# Fitting a nanobody to a helical surface of a Spirosoma carrier domain

The surface covered by the nanobody was largely helical. One stretch offered lysine and arginine side chains beside a phenylalanine, while another mixed glutamates with a tryptophan and several valines. It belonged to a carrier domain-containing protein from Spirosoma, and the sequence used may represent just one domain of that protein.

Target sequence: MTNYERAFQKLQQFLSRTFTLPYSTIAAYQQLQGTLGLSEWEFTEAVVVLETHFGVVLPDEALTPRLTVGELCTLVSQQAGIPNR

Starting nanobody (VHH) sequence: QVQLVESGGGLVQAGGSLRLSCAASGYTSGIISMGWFRQAPGKEREGVAAMILLRGITLYADSVKGRFTISRDKGKNTVYLQMDSLKPEDTATYYCAAGKLDADHPLYYHWGQGTQVTVSS

Computed backbone of the complex, before any changes:
Amino acid sequence: MTNYERAFQKLQQFLSRTFTLPYSTIAAYQQLQGTLGLSEWEFTEAVVVLETHFGVVLPDEALTPRLTVGELCTLVSQQAGIPNR
Amino acid sequence: QVQLVESGGGLVQAGGSLRLSCAASGYTSGIISMGWFRQAPGKEREGVAAMILLRGITLYADSVKGRFTISRDKGKNTVYLQMDSLKPEDTATYYCAAGKLDADHPLYYHWGQGTQVTVSS
């Protein structure tokens, strides 16, 4: 599996467990704080879970209120592909 | 395993204050967040306040912003919830929770036994 696919799986697991959402209702185009309705708290937890799993730190300016599932996974996968970060 | 012990609950009149404490012991390594959830009878458990240790930030549910303050003792695994301007709708069992990473789950919570907060009108 690619790092993008791994990030997506981890995010689905988090969202499904935390919100009791069927994983089939989670798509890349959906906004975490918008369409999926995550609070700032829940959004921050999702980001930290992915950062910790992949050993990366996303820049604060990339974490916008409109960030989508797919954009978050792309950011994480791109950072995980950079050696010695 | 990590063990969480809450204290400080009780009965208070509306407009009053309480301070909850939660002490973590046991295997506390790997904790990425600590915070408070609450559950009133017939309702789902909801997040109240949390410290996200890895980013060094605090978060609050909208319903408690400006009234509740989460804090932590430096060098100890103890968190506090200062609850001011209490309202009857704050009546609930308050649970301390610690979030840890697990190989099969991105985030898993350990829970305390809970402490009752009752706010009378």
């Amino acid at each position: 599996m690619t790092n993008y696919e791994r990030a997506f799986q981890k995010l689905q697991q988090f969202l499904s467990r935390t919100f009791t959402l069927p994983y089939s209702t989670i798509a890349a185009y959906q906004q975490l704080q918008g369409t999926l309705g995550l609070s700032e708290w829940e959004f921050t937890e999702a980001v930290v879970v992915l950062e910790t799993h992949f050993g990366v730190v996303l820049p604060d300016e990339a974490l916008t209120p409109r960030l989508t599932v797919g954009e978050l996974c792309t950011l994480v996968s791109q950072q995980a592909g950079i050696p010695n970060r | 395993q990590v063990q969480l012990v809450e204290s400080g609950g009780g009965l208070v009149q509306a407009g009053g204050s309480l301070r909850l404490s939660c002490a973590a012991s046991g295997y506390t390594s790997g904790i990425i967040s600590m915070g408070w959830f609450r559950q009133a009878p017939g309702k789902e458990r909801e997040g109240v306040a949390a410290m996200i240790l890895l980013r060094g930030i605090t978060l609050y549910a909208d319903s408690v912003k400006g009234r509740f303050t989460i804090s932590r003792d430096k060098g100890k695994n103890t968190v506090y919830l200062q609850m001011d301007s209490l309202k009857p709708e704050d009546t609930a069992t308050y649970y301390c929770a610690a979030g840890k990473l697990d190989a099969d789950h991105p985030l898993y919570y350990h829970w305390g036994q809970g402490t009752q907060v009752t706010v009378s009108s």

All structures and binding outcomes here were computed, and none was measured experimentally. Residues are numbered sequentially along each chain, not by an antibody scheme. Every mutation was in the nanobody, and each candidate was made from and compared with the current lead, the best design up to that point.

## 1. L107F

The first candidate replaced L107 in CDR3 with phenylalanine. The starting design had no reliable binding pose, so no contacts could be assigned to the leucine. Predicted affinity increased, and this candidate became the current lead. F107 rested against target F14, E45 and V49. Its broad ring probably covered this partly hydrophobic patch better than leucine could.

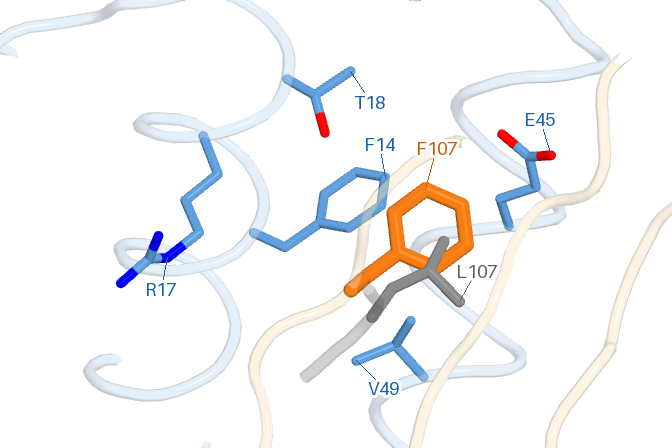
L107F near target F14, R17, T18, E45 and V49, with the old side chain in gray, the new one in orange and target residues in blue. Dashes in these pictures mark polar contacts in a single prediction; a bond that most other predictions lack is treated as absent in the text.

## 2. Y109R

Y109, also in CDR3, lay against target E45 and hydrogen-bonded to it. Changing it to arginine decreased predicted affinity sharply, and the mutation was dropped. The nanobody could no longer be placed with confidence. Although arginine complements glutamate in charge, it apparently could not take over the tyrosine's role in this version of the loop.

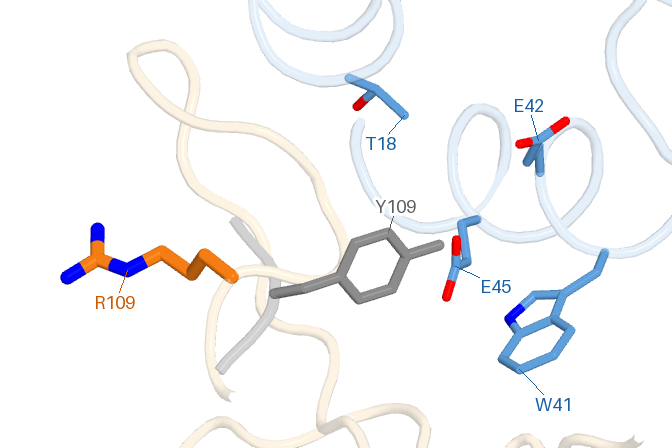
Y109R, laid onto the earlier design's pose, with target T18, W41, E42 and E45.

## 3. S33K and I57N

This candidate altered S33 in CDR1, which nestled against target E45 and hydrogen-bonded to it, and I57 in CDR2, which only grazed target T44. Predicted affinity decreased, and neither mutation was kept. No dependable pose emerged. Lysine may have been too long for the serine's place, but the two effects could not be separated.

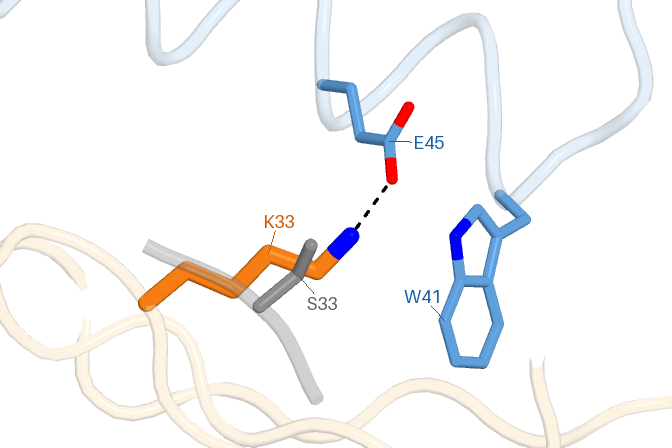
S33K beside target W41 and E45.

## 4. I32W

I32 in CDR1, which leaned on target V48, was exchanged for tryptophan. A large decrease in predicted affinity followed, so the current lead stood. The binding pose became uncertain. Both side chains are hydrophobic, which suggests that the much bulkier indole was a poor match in shape.

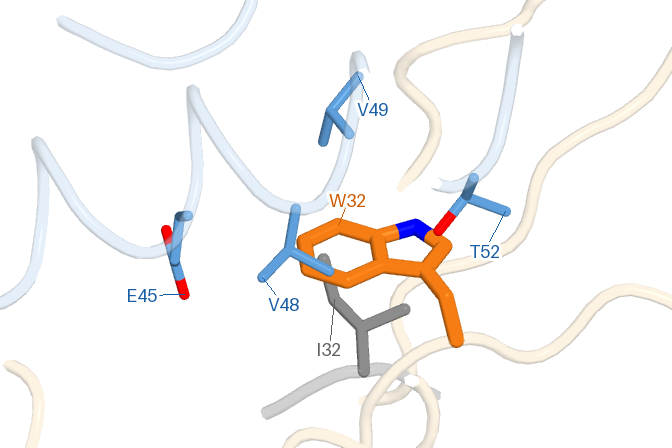
I32W with target E45, V48, V49 and T52.

## 5. S33R

Here S33, the small hydrogen-bonding partner of target E45, was mutated on its own to arginine. Predicted affinity fell steeply, and the candidate was set aside. As with the lysine-containing candidate, the complex could not be modelled reliably. The position probably lacked room for a long side chain, however suitable its charge.

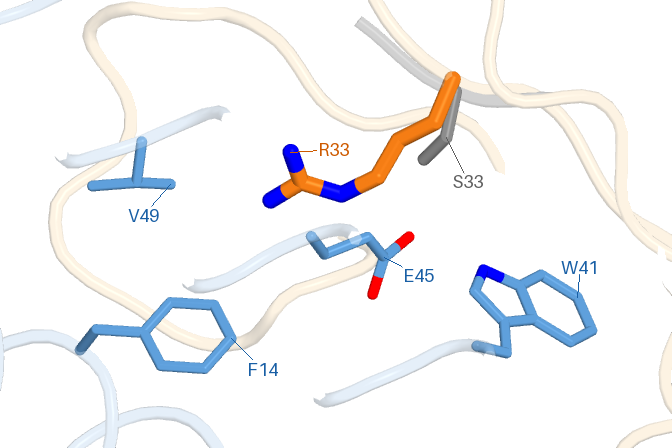
S33R, laid onto the earlier design's pose, with target F14, W41, E45 and V49.

## 6. I32K and A50L

Two nonpolar contacts were changed together: I32 against target V48, and A50 in CDR2 against target W41. The pair decreased predicted affinity and was not carried forward. The resulting pose was too uncertain to interpret. A charge beside the valine or extra bulk beside the tryptophan could each have been responsible.

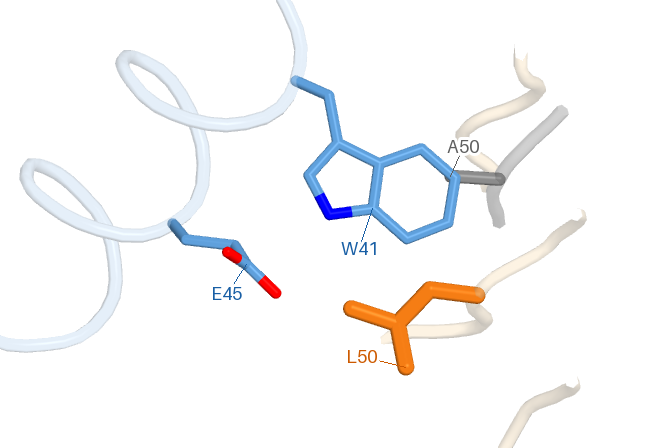
A50L next to target W41 and E45.

## 7. P106N

P106 in CDR3 sat against target Q13 and R17 before its replacement by asparagine. Predicted affinity increased greatly, and P106N joined L107F in the current lead.

N106 still touched target R17, but the gains appeared in its neighbours. The backbone of nanobody D104 and H105 formed hydrogen bonds to target K10, and H105 settled against target T52. Proline restricts backbone geometry, so removing it may have let the loop adopt a better-fitting shape.

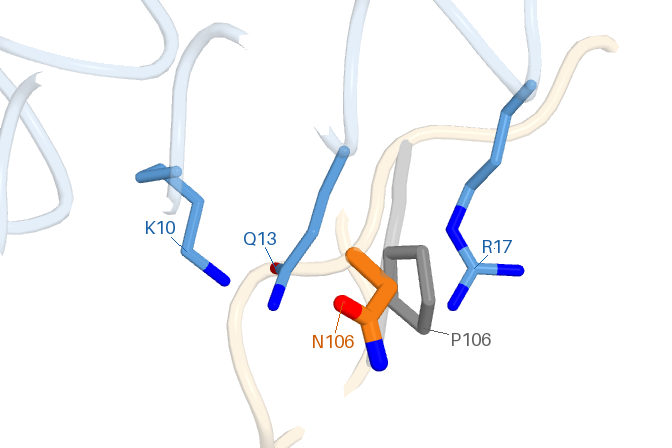
P106N with target K10, Q13 and R17.

## 8. I52Y

The next candidate put tyrosine in place of I52, a CDR2 residue in contact with target T44. It was rejected after a large decrease in predicted affinity.

Y52 reached target T44, E45 and V48, while nanobody R55 and L59 gained contacts with target E51 and T44, respectively. However, nanobody S33 lost its hydrogen bond and packing with target E45, and framework residue F37 parted from target W41. The ring seemed to win its contacts by disturbing more valuable ones.

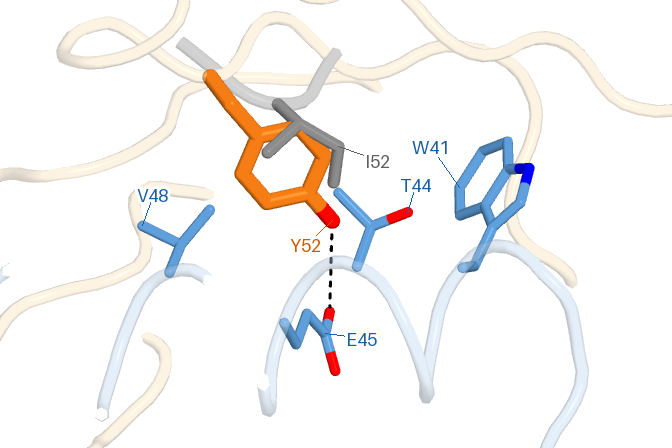
I52Y among target W41, T44, E45 and V48.

## 9. N106I and F107L

N106, which touched target R17, became isoleucine, while F107, which covered target F14, E45 and V49, returned to leucine. Predicted affinity dropped substantially, and the current lead was retained. No convincing pose remained. The starting design, also with L107, had been similarly hard to place, which cast suspicion on the loss of the ring, although I106 may have contributed.

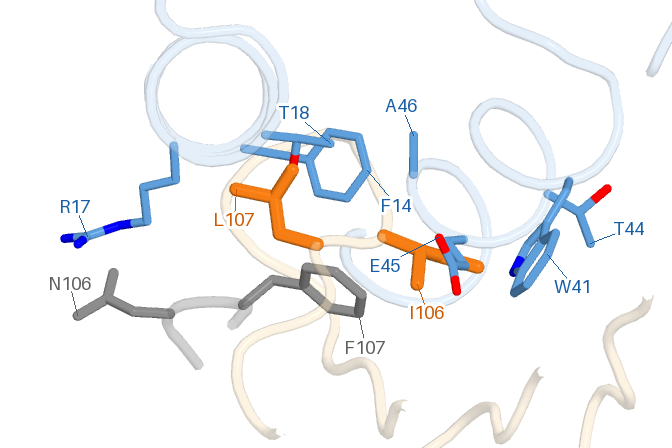
N106I and F107L, laid onto the earlier design's pose, with target F14, R17, T18, W41, T44, E45 and A46.

## 10. Y109R

Y109R was tried again, now in a loop containing N106. The tyrosine still lay against target E45 and hydrogen-bonded to it. Predicted affinity decreased by a wide margin, and the candidate was discarded. Once more the pose was unreliable, so removing the proline had evidently not been enough to accommodate this arginine.

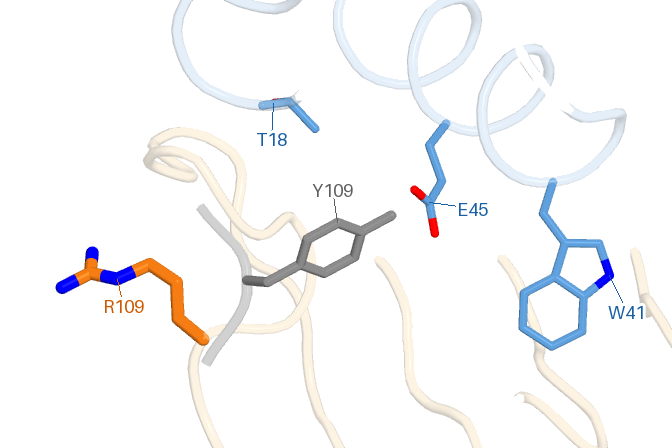
Y109R near target T18, W41 and E45.

## 11. I52T

I52, resting on target T44, was next changed to the smaller, more polar threonine. The result was a large decrease in predicted affinity, and isoleucine stayed.

T52 of the nanobody touched target V48 instead. Nanobody L54 lost its own contact with V48, and S33 no longer fitted against target E45. Since both a larger and a smaller replacement had unsettled S33, isoleucine probably helped hold the neighbouring residues in position.

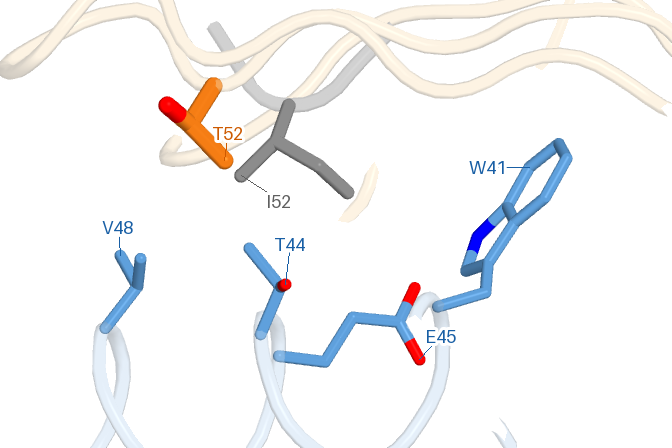
I52T with target W41, T44, E45 and V48.

## 12. Y109S

Serine kept a hydroxyl at position 109 but removed the ring that had lain against target E45, shortening the reach of that hydrogen-bonding group. Predicted affinity was much lower, and the current lead was unchanged.

S109 made no lasting contact with the target, and the nanobody shifted. Its L59 and F107 gained contacts with target T44 and V48, respectively, but I32 left V48 and S33 lost its hold on E45. Serine was probably too short to help anchor the pose.

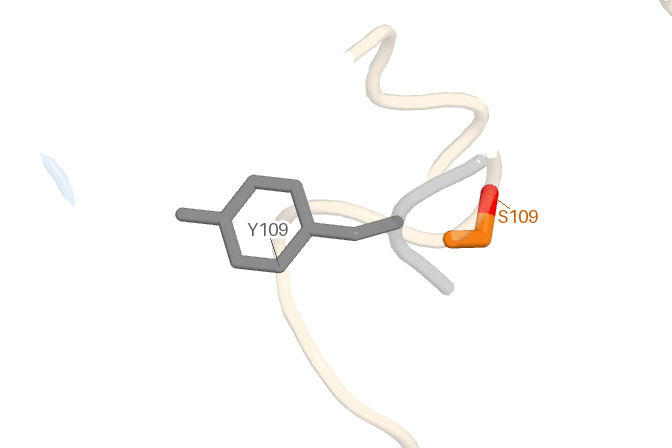
Y109S, with the old binder laid onto the new pose and no target residue close enough to be drawn.

## 13. Y108Q and Y109R

This candidate replaced adjacent CDR3 tyrosines. Y108 had rested against and hydrogen-bonded to target R17, and Y109 had done the same with target E45. Predicted affinity increased, and both mutations entered the current lead.

R109 formed a salt bridge with target E45, and nanobody N106 gained a hydrogen bond to target K10. Q108 had no persistent target contact. Yet Y109R alone had done badly on the same lead, so the arginine's value depended on Y108Q. Removing the neighbouring ring may have given it room to reach the glutamate. Y108Q was not tested alone, leaving its independent effect unknown.

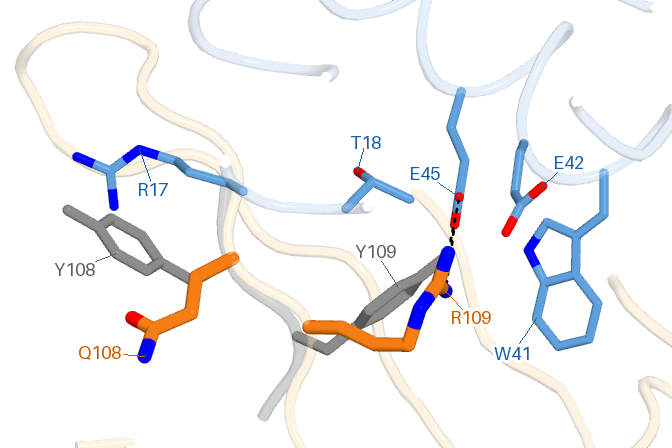
Y108Q and Y109R with target R17, T18, W41, E42 and E45.

## 14. R109L

R109, now salt-bridged to target E45, was mutated to leucine. Predicted affinity decreased, and the arginine was kept. L109 found no stable partner on the target. With neither a charge nor a hydrogen-bonding group, its side chain presumably had little to offer the glutamate.

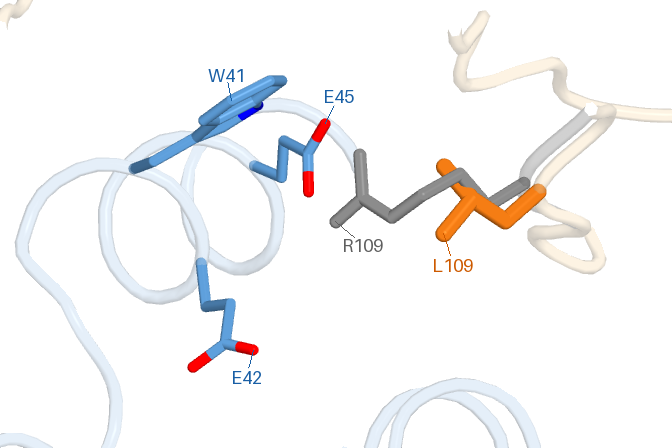
R109L near target W41, E42 and E45.

## 15. I32E

In the current lead, I32 contacted both E45 and V48 of the target. Substituting glutamate lowered predicted affinity, so the mutation was not adopted. E32 still touched V48, but brought its negative charge close to that of target E45. Repulsion between the carboxylates was a likely cause.

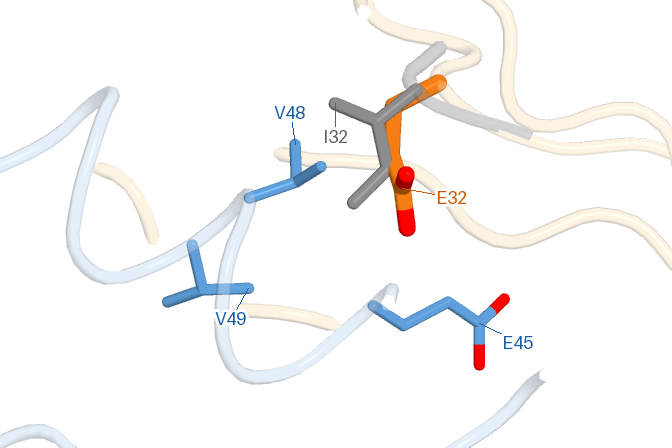
I32E beside target E45, V48 and V49.

## 16. N106D

N106, hydrogen-bonded to target K10, was replaced by aspartate, which has a similar shape but a negative charge. Predicted affinity was essentially unchanged, and the current lead kept its asparagine. D106 formed a salt bridge with K10 and both touched and hydrogen-bonded to target Q13. These contacts brought no clear benefit, perhaps because the cost of stripping water from the charged groups offset them.

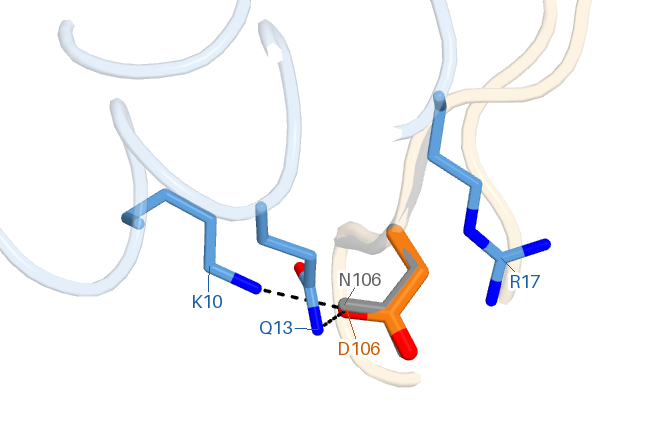
N106D with target K10, Q13 and R17.

## 17. N106E and F107Y

Glutamate replaced N106, the partner of target K10, and tyrosine replaced F107 on target F14, E45 and V49. Together they decreased predicted affinity, and neither was retained.

E106 formed a salt bridge with target R17 in place of the bond to K10. Y107 preserved the ring's contacts and added a hydrogen bond to target E45, while nanobody S33 gained one to target W41. The contacts did not readily explain the decrease, and neither mutation could be singled out.

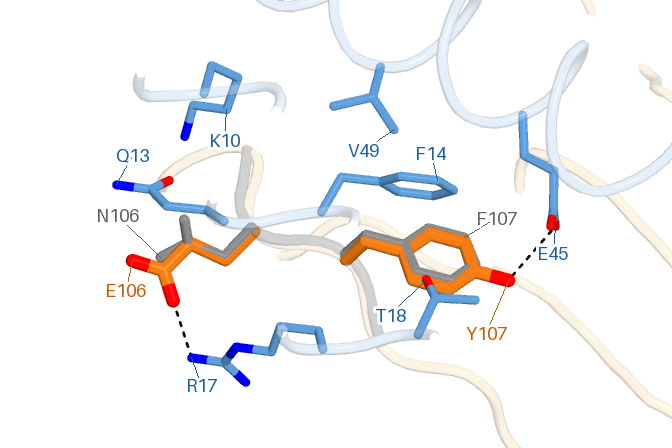
N106E and F107Y with target K10, Q13, F14, R17, T18, E45 and V49.

## 18. R109N

Asparagine was tested in place of R109, the salt-bridge partner of target E45. This candidate showed a decrease in predicted affinity and was passed over. N109 merely brushed target T18. Polarity alone appeared insufficient without the length to reach the glutamate.

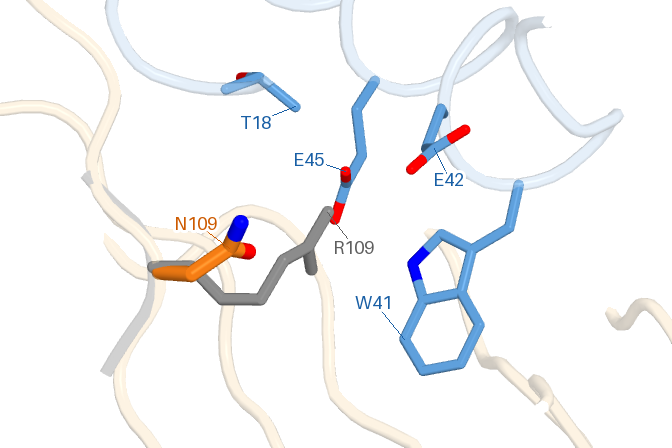
R109N with target T18, W41, E42 and E45.

## 19. A50Y

A50, whose methyl group lay against target W41, was enlarged to tyrosine. Predicted affinity went down, leaving the current lead in place. Y50 kept the contact with W41 and added packing and a hydrogen bond with target E45. The new contacts did not account for the outcome, although crowding by the ring was possible.

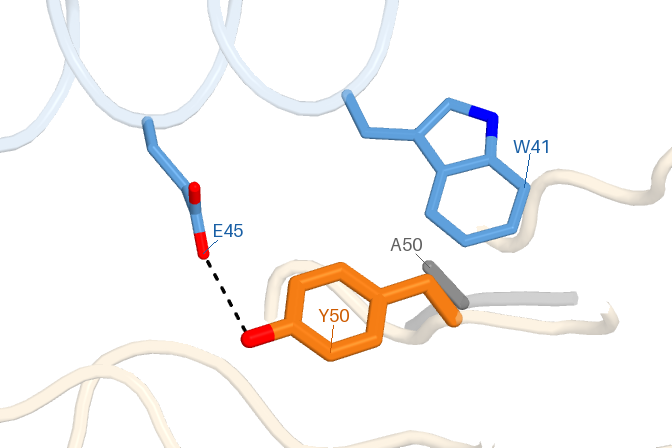
A50Y beside target W41 and E45.

## The resulting design

Candidate 13 was the best overall, carrying P106N, L107F, Y108Q and Y109R, all in CDR3. Its predicted affinity was far higher than that of the starting design, and its interface was modelled with confidence.

Final nanobody sequence: QVQLVESGGGLVQAGGSLRLSCAASGYTSGIISMGWFRQAPGKEREGVAAMILLRGITLYADSVKGRFTISRDKGKNTVYLQMDSLKPEDTATYYCAAGKLDADHNFQRHWGQGTQVTVSS

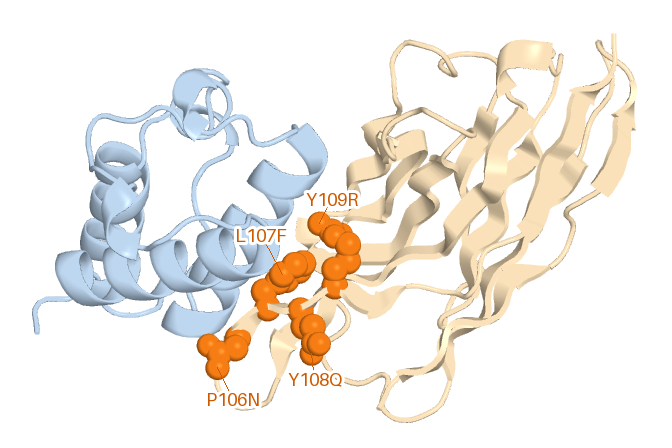
The final complex, with the target in pale blue, the binder in pale orange and side chains that differ from the start as orange spheres.

## What the predictions favored on this target

In CDR3, the predictions favored phenylalanine at 107, covering target F14, E45 and V49, and a short polar residue, asparagine or aspartate, at 106 near target K10. The backbone of nanobody D104 and H105 also engaged K10, while H105 met target T52 and H53, and L101 met V49 and T52. Position 109 needed a side chain able to reach and bond with target E45: tyrosine served beside Y108, and arginine only beside Q108.

In CDR1 and CDR2, the existing residues were preferred wherever mutations were tried: small side chains at 33 and 50 against target E45 and W41, and isoleucines at 32 and 52 against target V48 and T44. Untested positions completed the interface, with nanobody F37 and L59 on target W41, L54 on V48, and R55 salt-bridged to target E51 and D60.

The predictions argued against bulky rings at 32, 50 and 52, threonine at 52, a negative charge at 32, long basic side chains at 33, and short or nonpolar ones at 109. Extra contacts were no guarantee of higher predicted affinity, especially when they displaced existing ones around target E45.